The target was a TIGR01440 family protein from Fibrobacter.

Target sequence: MAGITYEIDDKNVVEQIRNDAMNAAKELVEKAHLTAGQIVVIGCSTSSTLGNDIGSHSVPEVGKAIFEGLSSVFKPLGINIAAQCCEHLNRAIIVEHAAVPNAEIVNVVPQPKAGGSFATACYSAFEHPVAIEHIKADAGLDIGGTLIGMHLKEVAVPVHMQLTHIGKAILIAARTRPKFIGGERAHYDESLKDGYPKF

Starting nanobody (VHH) sequence: EVQLVESGGGLVQPGRSLTLSCAASGFDAEIFYVGWYRQAPGKQRELVAAIRFKRIYYADSVKGRFTISRDNAKNSIYLQMNSLRPEDTALYYCARSSLAYLTRYDVWGQGTQVTVSS

Here is the predicted structure of the unmutated complex.
């Protein structure tokens, strides 16, 4: 029954998933050297966190818990979440307008059945949510095989995470580095070889 | 409510050891620099040590003598001060960084006095 929403009444499972999300965010901040103003794209299948196929059992309580876990780390550090919707909305991005003041806004409001429970939780929680078609995020977490690569800056670089799952969903993480560009006469800034300047 | 509460100060003889504790509440101490400033009479506050994730900073004057650590389960930061000298006498403040900056701090404890004398 694809696109059906479910309620979950196991507070221990929800709390474990919240903690997994918090720990994933901490590890990404440390390993990707994230700083204030940067954007992290999050692709999230709530059904996968419970062991179901992607998109098969959207669970609003889990979506909210994952947002709370991630936000407890990112928000105090001034790091912005960009929530990738499901394929039913062409993987549109939900993000705070202040993080993307020059982006062309599109008109869609995510729902658990179309957009996904995580994107819905973000839309409800953000102060000034907007939808945009594309983003070039600085880093990303893929929770459950949602395929976040289309919204990462070039060049996406895998991050080896100690945490391998959020609930039962496979966790994949990425950072980015500046793309090398040029031709025969190119010279490069060594400080940008594998990352951005640190402050 | 974001708070830092220091403890463990006191009067000790030169060459002895003392452990300062800082209990943090209302925020996750792991994701910020949390550490210790000290202010001796007539001097400006100086950063002594700070920790964030696995990164540690020590002032040159205390390297090898002081050790900072964090207990994530207790959300607490500790400063082990060994081989204490009279010049370590100061009011020691626990502090939390503004965002992730090592040199900008926005939350301060009330301080705990350390006095090193015969």
């Amino acid at each position: 029954m694809a696109g059906i929403t479910y309620e979950i009444d196991d507070k221990n499972v929800v709390e474990q998933i919240r903690n997994d999300a918090m720990n994933a965010a901490k590890e990404l901040v440390e390993k990707a050297h994230l700083t204030a103003g940067q954007i992290v794209v999050i692709g999230c299948s709530t059904s996968s966190t419970l062991g179901n196929d992607i998109g098969s059992h959207s669970v609003p309580e889990v979506g909210k818990a994952i947002f709370e876990g991630l936000s407890s780390v990112f928000k105090p550090l001034g790091i912005n979440i960009a929530a990738q919707c499901c394929e039913h909305l062409n993987r549109a991005i939900i993000v705070e307008h202040a993080a993307v003041p020059n982006a062309e806004i599109v008109n869609v409001v995510p729902q658990p059945k179309a957009g996904g429970s995580f994107a819905t939780a973000c839309y409800s929680a953000f102060e000034h949510p907007v939808a945009i078609e594309h983003i070039k995020a600085d880093a990303g977490l893929d929770i459950g095989g949602t395929l976040i690569g289309m919204h990462l800056k070039e060049v996406a670089v895998p991050v080896h995470m100690q945490l391998t799952h959020i609930g039962k969903a496979i966790l994949i993480a990425a950072r980015t580095r500046p793309k090398f560009i040029g031709g025969e006469r190119a010279h490069y800034d060594e400080s940008l070889k594998d990352g951005y300047p640190k402050f | 409510e974001v708070q830092l509460v220091e403890s463990g100060g006191g009067l000790v003889q030169p060459g002895r050891s003392l452990t300062l504790s800082c209990a943090a509440s209302g925020f996750d101490a792991e994701i910020f620099y949390v550490g210790w400033y000290r202010q001796a009479p007539g001097k400006q506050r100086e950063l002594v040590a700070a920790i964030r994730f696995k990164r540690i900073y020590y002032a040159d004057s205390v390297k090898g003598r002081f050790t900072i650590s964090r207990d994530n389960a207790k959300n607490s930061i500790y400063l082990q001060m060994n081989s204490l000298r009279p010049e370590d006498t100061a009011l020691y403040y626990c502090a939390r960084s503004s965002l992730a900056y090592l040199t900008r701090y926005d939350v301060w404890g009330q301080g705990t006095q350390v006095t090193v004398s015969s």

All structures and outcomes here were computed, so they describe predicted interface quality and were never checked by experiment.

We began with Glu30Asp in the binder's CDR1, numbering sequentially along each chain. The original glutamate formed a salt bridge with target Lys26. Predicted affinity fell sharply, and the starting design remained the template, the running best on which edits were made. The variant had no reliable placement on the target. Aspartate keeps the negative charge but is one methylene shorter, so reach probably mattered here.

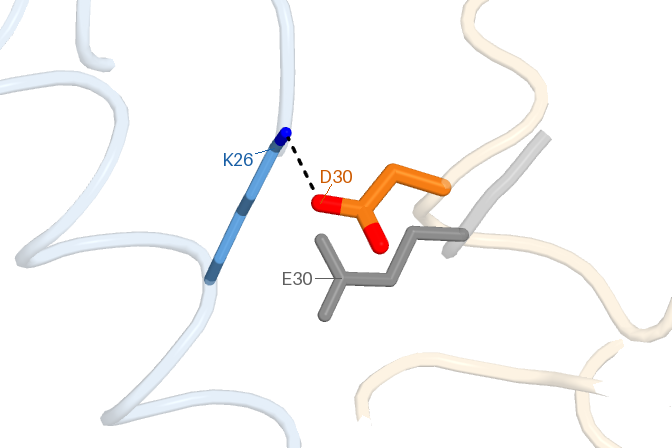
Binder edit Glu30Asp beside target Lys26, with the old side chain in gray, the new one in orange and the target residue in blue. Only one of the repeated predictions is pictured each time, with dashes for its possible hydrogen bonds; the text goes by what most predictions agree on, which may be fewer bonds.

The second round brought Phe53Trp in CDR2, where the binder's phenylalanine rested against target Lys26, Val29 and Glu30. This variant was a much poorer predicted binder and was dropped. No dependable pose emerged to show what the tryptophan touched. Those target residues span about one turn of a helix, and the larger indole may not have fitted between that surface and the binder.

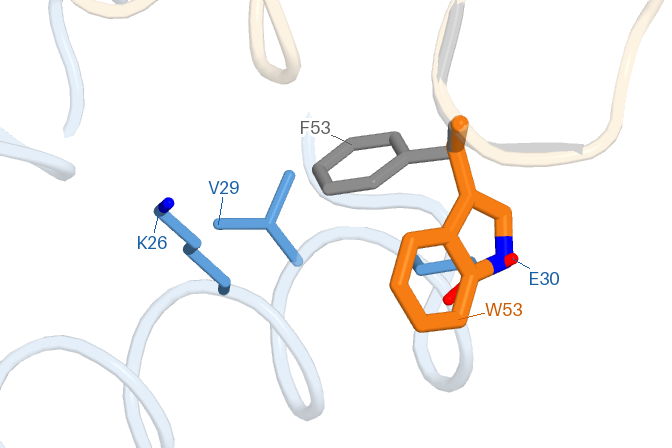
Phe53Trp laid onto the template's pose, with target Lys26, Val29 and Glu30.

Round three returned to CDR1 with Asp28Asn. Like binder Glu30, Asp28 made a salt bridge with target Lys26. The edit was computed to be unfavorable, and the aspartate stayed. The variant's position on the target was uncertain. Asparagine is nearly the same size as aspartate but neutral, which points to the lost charge as the likely cost.

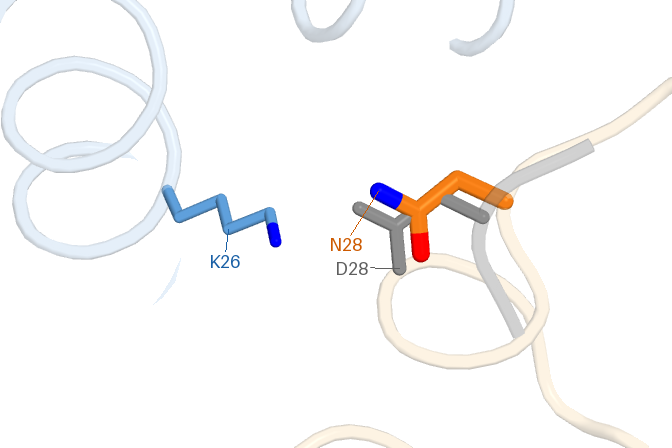
Asp28Asn shown with target Lys26.

In round four the edit was Ile31Gln, also in CDR1. The isoleucine lay against target Lys26, Val73 and Leu77, bridging two helical stretches. Predicted affinity decreased steeply, so the template was unchanged. The glutamine's contacts could not be assigned with confidence. A flexible side chain ending in a polar amide would plausibly be a poor partner for valine, leucine and the hydrocarbon stem of a lysine.

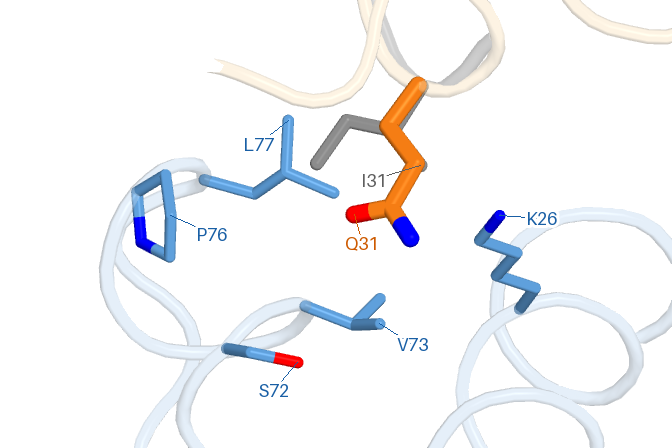
Ile31Gln superimposed on the template's pose, among target Lys26, Ser72, Val73, Pro76 and Leu77.

Round five tried Phe53Tyr, adding a hydroxyl to the binder ring that met target Lys26, Val29 and Glu30. That addition was predicted to diminish binding greatly and was not kept. It left no well-defined complex to inspect. Since the ring itself was preserved, aromatic character alone appeared insufficient. The hydroxyl may have lacked room, or been buried without a hydrogen-bond partner.

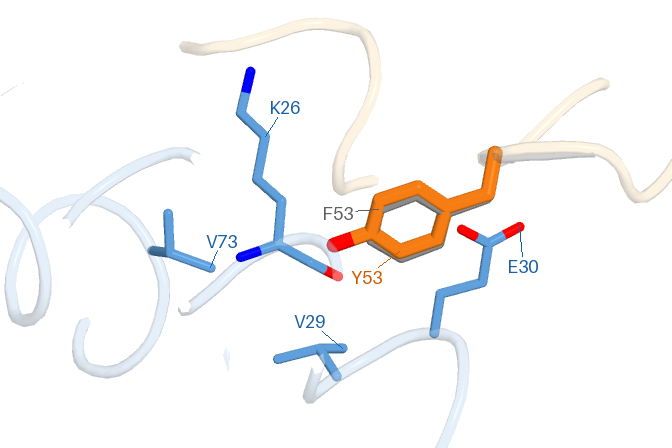
Phe53Tyr placed on the template's pose, near target Lys26, Val29, Glu30 and Val73.

Phe53Val, in round six, replaced the same ring with a small, branched side chain facing target Lys26, Val29 and Glu30. It was computed to be strongly unfavorable, and phenylalanine was retained. Again the binder could not be placed reliably. Valine is hydrophobic, but it was probably too short to cover the surface that the flat ring had covered.

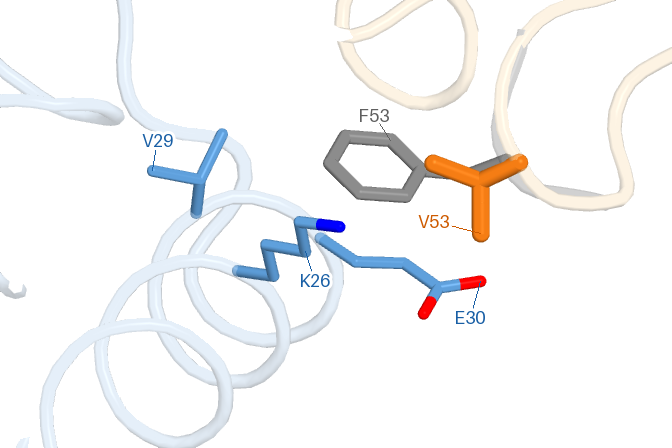
Phe53Val overlaid on the template's pose, with target Lys26, Val29 and Glu30.

Round seven introduced Ile31Phe at the CDR1 position that touched target Lys26, Val73 and Leu77. The result was a far poorer predicted binder, and it was set aside. No convincing binding arrangement was found. Taken with the glutamine result, this suggested that the site was selective for shape as well as hydrophobicity, with a rigid ring unable to stand in for a compact, branched chain.

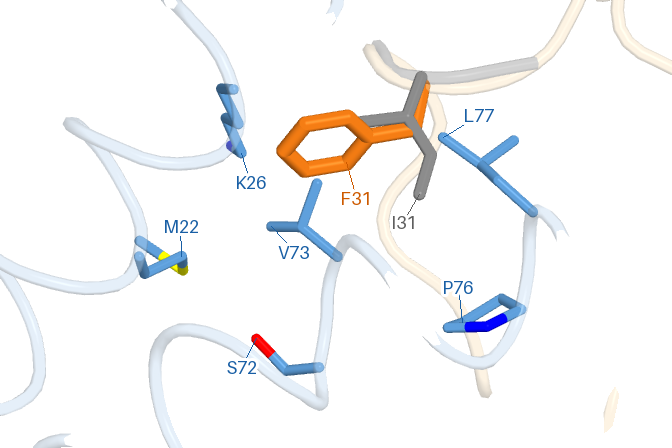
Ile31Phe laid onto the template's pose, with target Met22, Lys26, Ser72, Val73, Pro76 and Leu77.

The eighth round made the edit Arg55Ser in CDR2, where the arginine only grazed target His33. Predicted affinity rose, and this variant became the template. The serine had no consistent contact with the target, so no new interaction at this position explained the gain. Perhaps removing a long, positively charged side chain from the rim let the rest of the interface settle more easily.

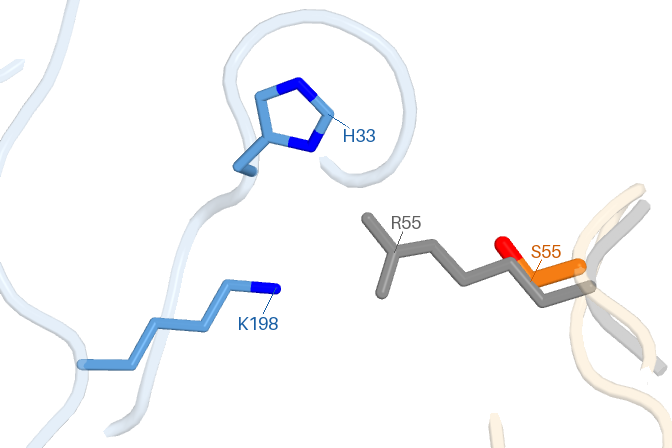
Arg55Ser shown with target His33 and Lys198.

Round nine tested Phe32Leu in CDR1. In the new template, this phenylalanine sat against target Pro76 and Leu77. Predicted affinity fell a long way, and the edit was discarded. The modelled pose was too uncertain to reveal the leucine's contacts. Aromatic rings often stack well against proline, and leucine, although hydrophobic, may have been unable to replace that broad, flat face.

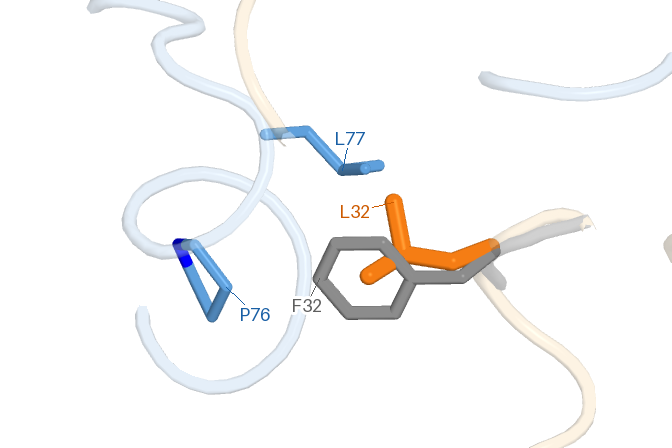
Phe32Leu superimposed on the template's pose, beside target Pro76 and Leu77.

With round ten we came to CDR3 and Leu99Pro. The binder's leucine made a nonpolar contact with target Leu77. The edit was predicted to boost binding, and it joined Arg55Ser in the template. Proline still lay against target Leu77, so a change of partner could not account for the improvement. Its ring restricts the backbone, and it may have held CDR3 in a shape suited to that contact.

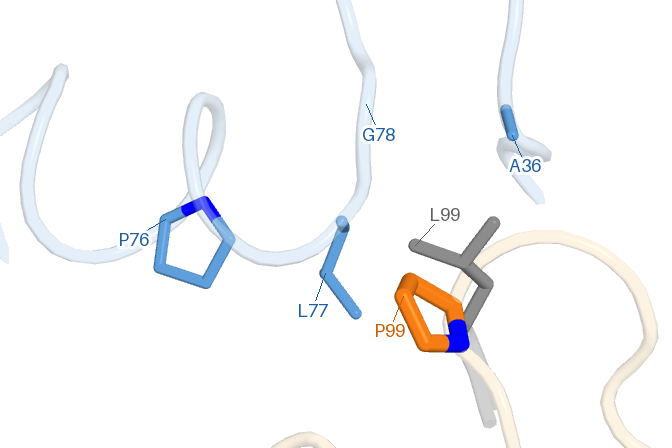
Leu99Pro shown with target Ala36, Pro76, Leu77 and Gly78.

Round eleven was Ile31Thr, at the binder residue nestled among target Lys26, Val73 and Leu77. It was computed to be highly unfavorable, and isoleucine stayed in place. The variant gave no trustworthy pose. Threonine keeps isoleucine's branching near the backbone but is smaller and carries a hydroxyl. Together with glutamine and phenylalanine, it suggested that this position needed isoleucine's size, shape and nonpolar surface all at once.

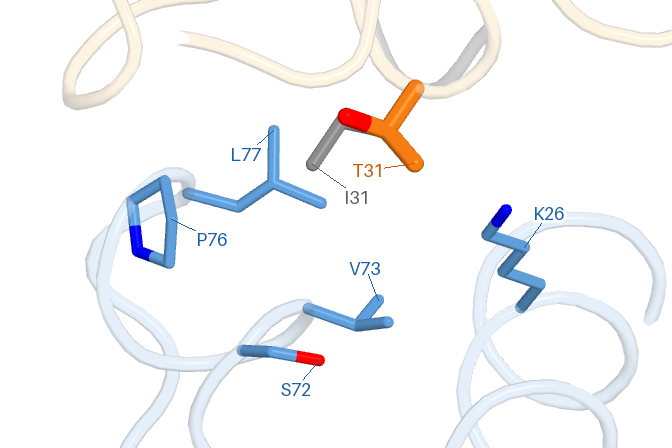
Ile31Thr placed on the template's pose, among target Lys26, Ser72, Val73, Pro76 and Leu77.

In round twelve, Pro99Met exchanged the CDR3 proline, which contacted target Leu77, for a long, flexible side chain. Predicted affinity decreased, and the template kept its proline. Methionine touched target Leu77 and also reached Ala36 and Gly78, so a wider footprint did not mean a better prediction. That proline outperformed both leucine and methionine was consistent with backbone restraint mattering more here than side-chain reach.

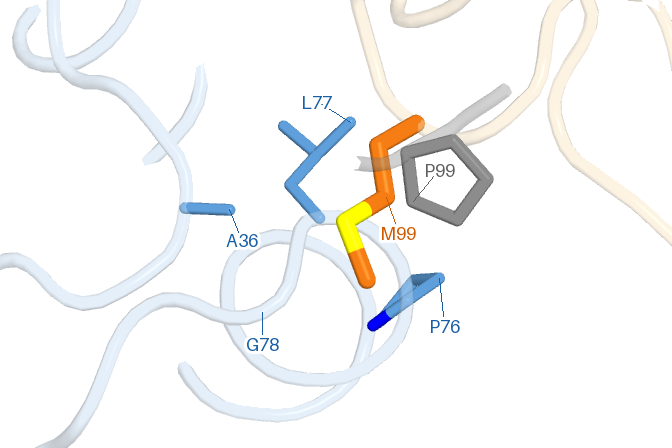
Pro99Met shown with target Ala36, Pro76, Leu77 and Gly78.

Round thirteen brought Tyr101Asp, farther along CDR3, where the tyrosine had no persistent partner on the target. This variant was a better predicted binder and became the template, carrying Ser55 and Pro99 with it. The aspartate made only glancing contact with target Lys198. A loose attraction between opposite charges may have helped, as might removal of the bulky ring, but so faint a contact did not establish the cause.

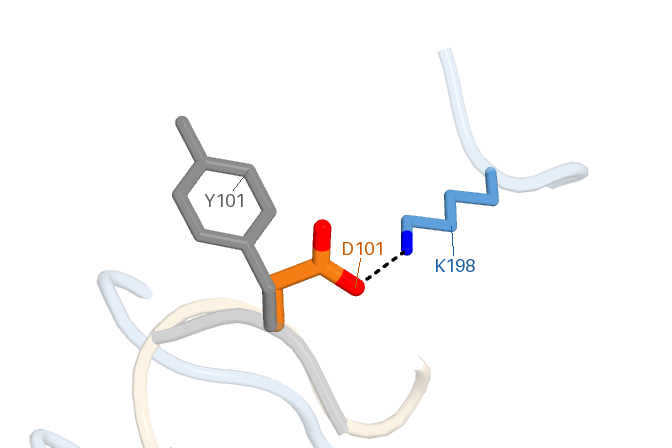
Tyr101Asp shown with target Lys198.

In round fourteen, Phe53Asn put a small polar amide in place of the CDR2 ring that covered target Lys26, Val29 and Glu30. The edit was predicted to diminish binding severely and was not carried forward. No clear docking position emerged. Asparagine presumably offered too little nonpolar surface. With tryptophan, tyrosine and valine also faring badly, the simplest reading was a close fit to an unsubstituted phenyl ring.

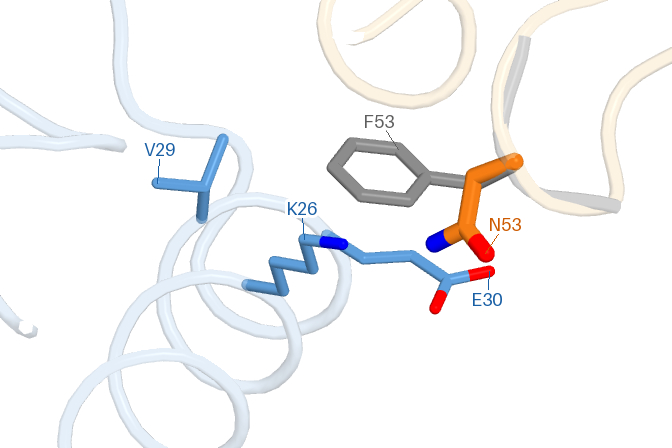
Phe53Asn overlaid on the template's pose, with target Lys26, Val29 and Glu30.

Round fifteen changed the neighboring CDR2 residue with Arg52Asn. The arginine only brushed target Val29, Leu34 and Leu77. Predicted affinity fell sharply, so the template retained it. Asparagine kept just a light touch on target Leu77, and contacts shifted elsewhere. Binder Asp28 lost its salt bridge to target Lys26, and binder Ile31 and Phe32 lost their packing against target Leu77, which binder Phe53 now reached. The arginine may therefore have helped position the loops on the target, despite its own slight contacts.

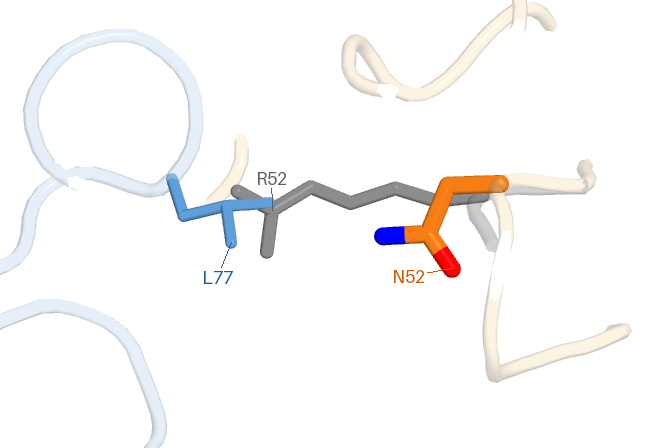
Arg52Asn beside target Leu77, with the earlier binder laid onto the variant's pose.

The best design overall was Arg55Ser/Leu99Pro/Tyr101Asp, a far better predicted binder than the starting nanobody, with a confidently modelled interface.

Final sequence: EVQLVESGGGLVQPGRSLTLSCAASGFDAEIFYVGWYRQAPGKQRELVAAIRFKSIYYADSVKGRFTISRDNAKNSIYLQMNSLRPEDTALYYCARSSPADLTRYDVWGQGTQVTVSS

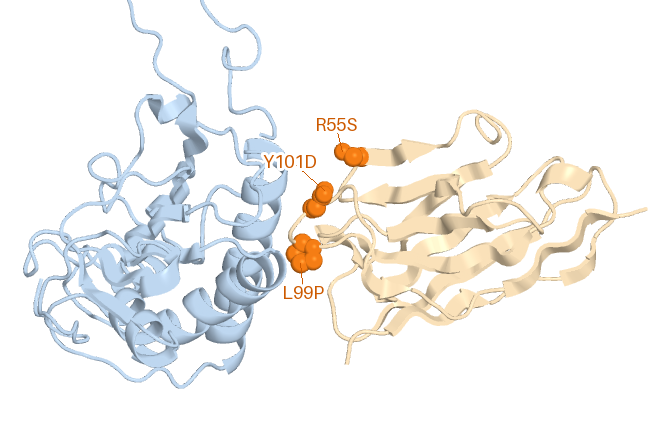
The whole final complex, with the target in pale blue, the binder in pale orange and the side chains of Arg55Ser/Leu99Pro/Tyr101Asp as orange spheres.

So what did this target want from a binder? The predictions favored a closely fitted nonpolar core across two helical stretches of the target. Binder Phe53 supplied a plain aromatic ring against target Lys26, Val29 and Glu30. Binder Ile31 supplied a branched hydrocarbon among target Lys26, Val73 and Leu77, and binder Phe32 a flat face against target Pro76 and Leu77. Beside that core, binder Asp28 and Glu30 paired with target Lys26, with charge apparently important at the first and length at the second.

Around these residues, the predictions favored a binder with proline at 99 against target Leu77, a small serine at 55, an aspartate at 101 near target Lys198, and arginine retained at 52. They disfavored resizing the core side chains or making them more polar, neutralizing Asp28, shortening Glu30, and putting a long, flexible chain at 99. The predicted gains all came from outside the core, although binder Arg52 showed that a residue with only light contacts could still be costly to replace.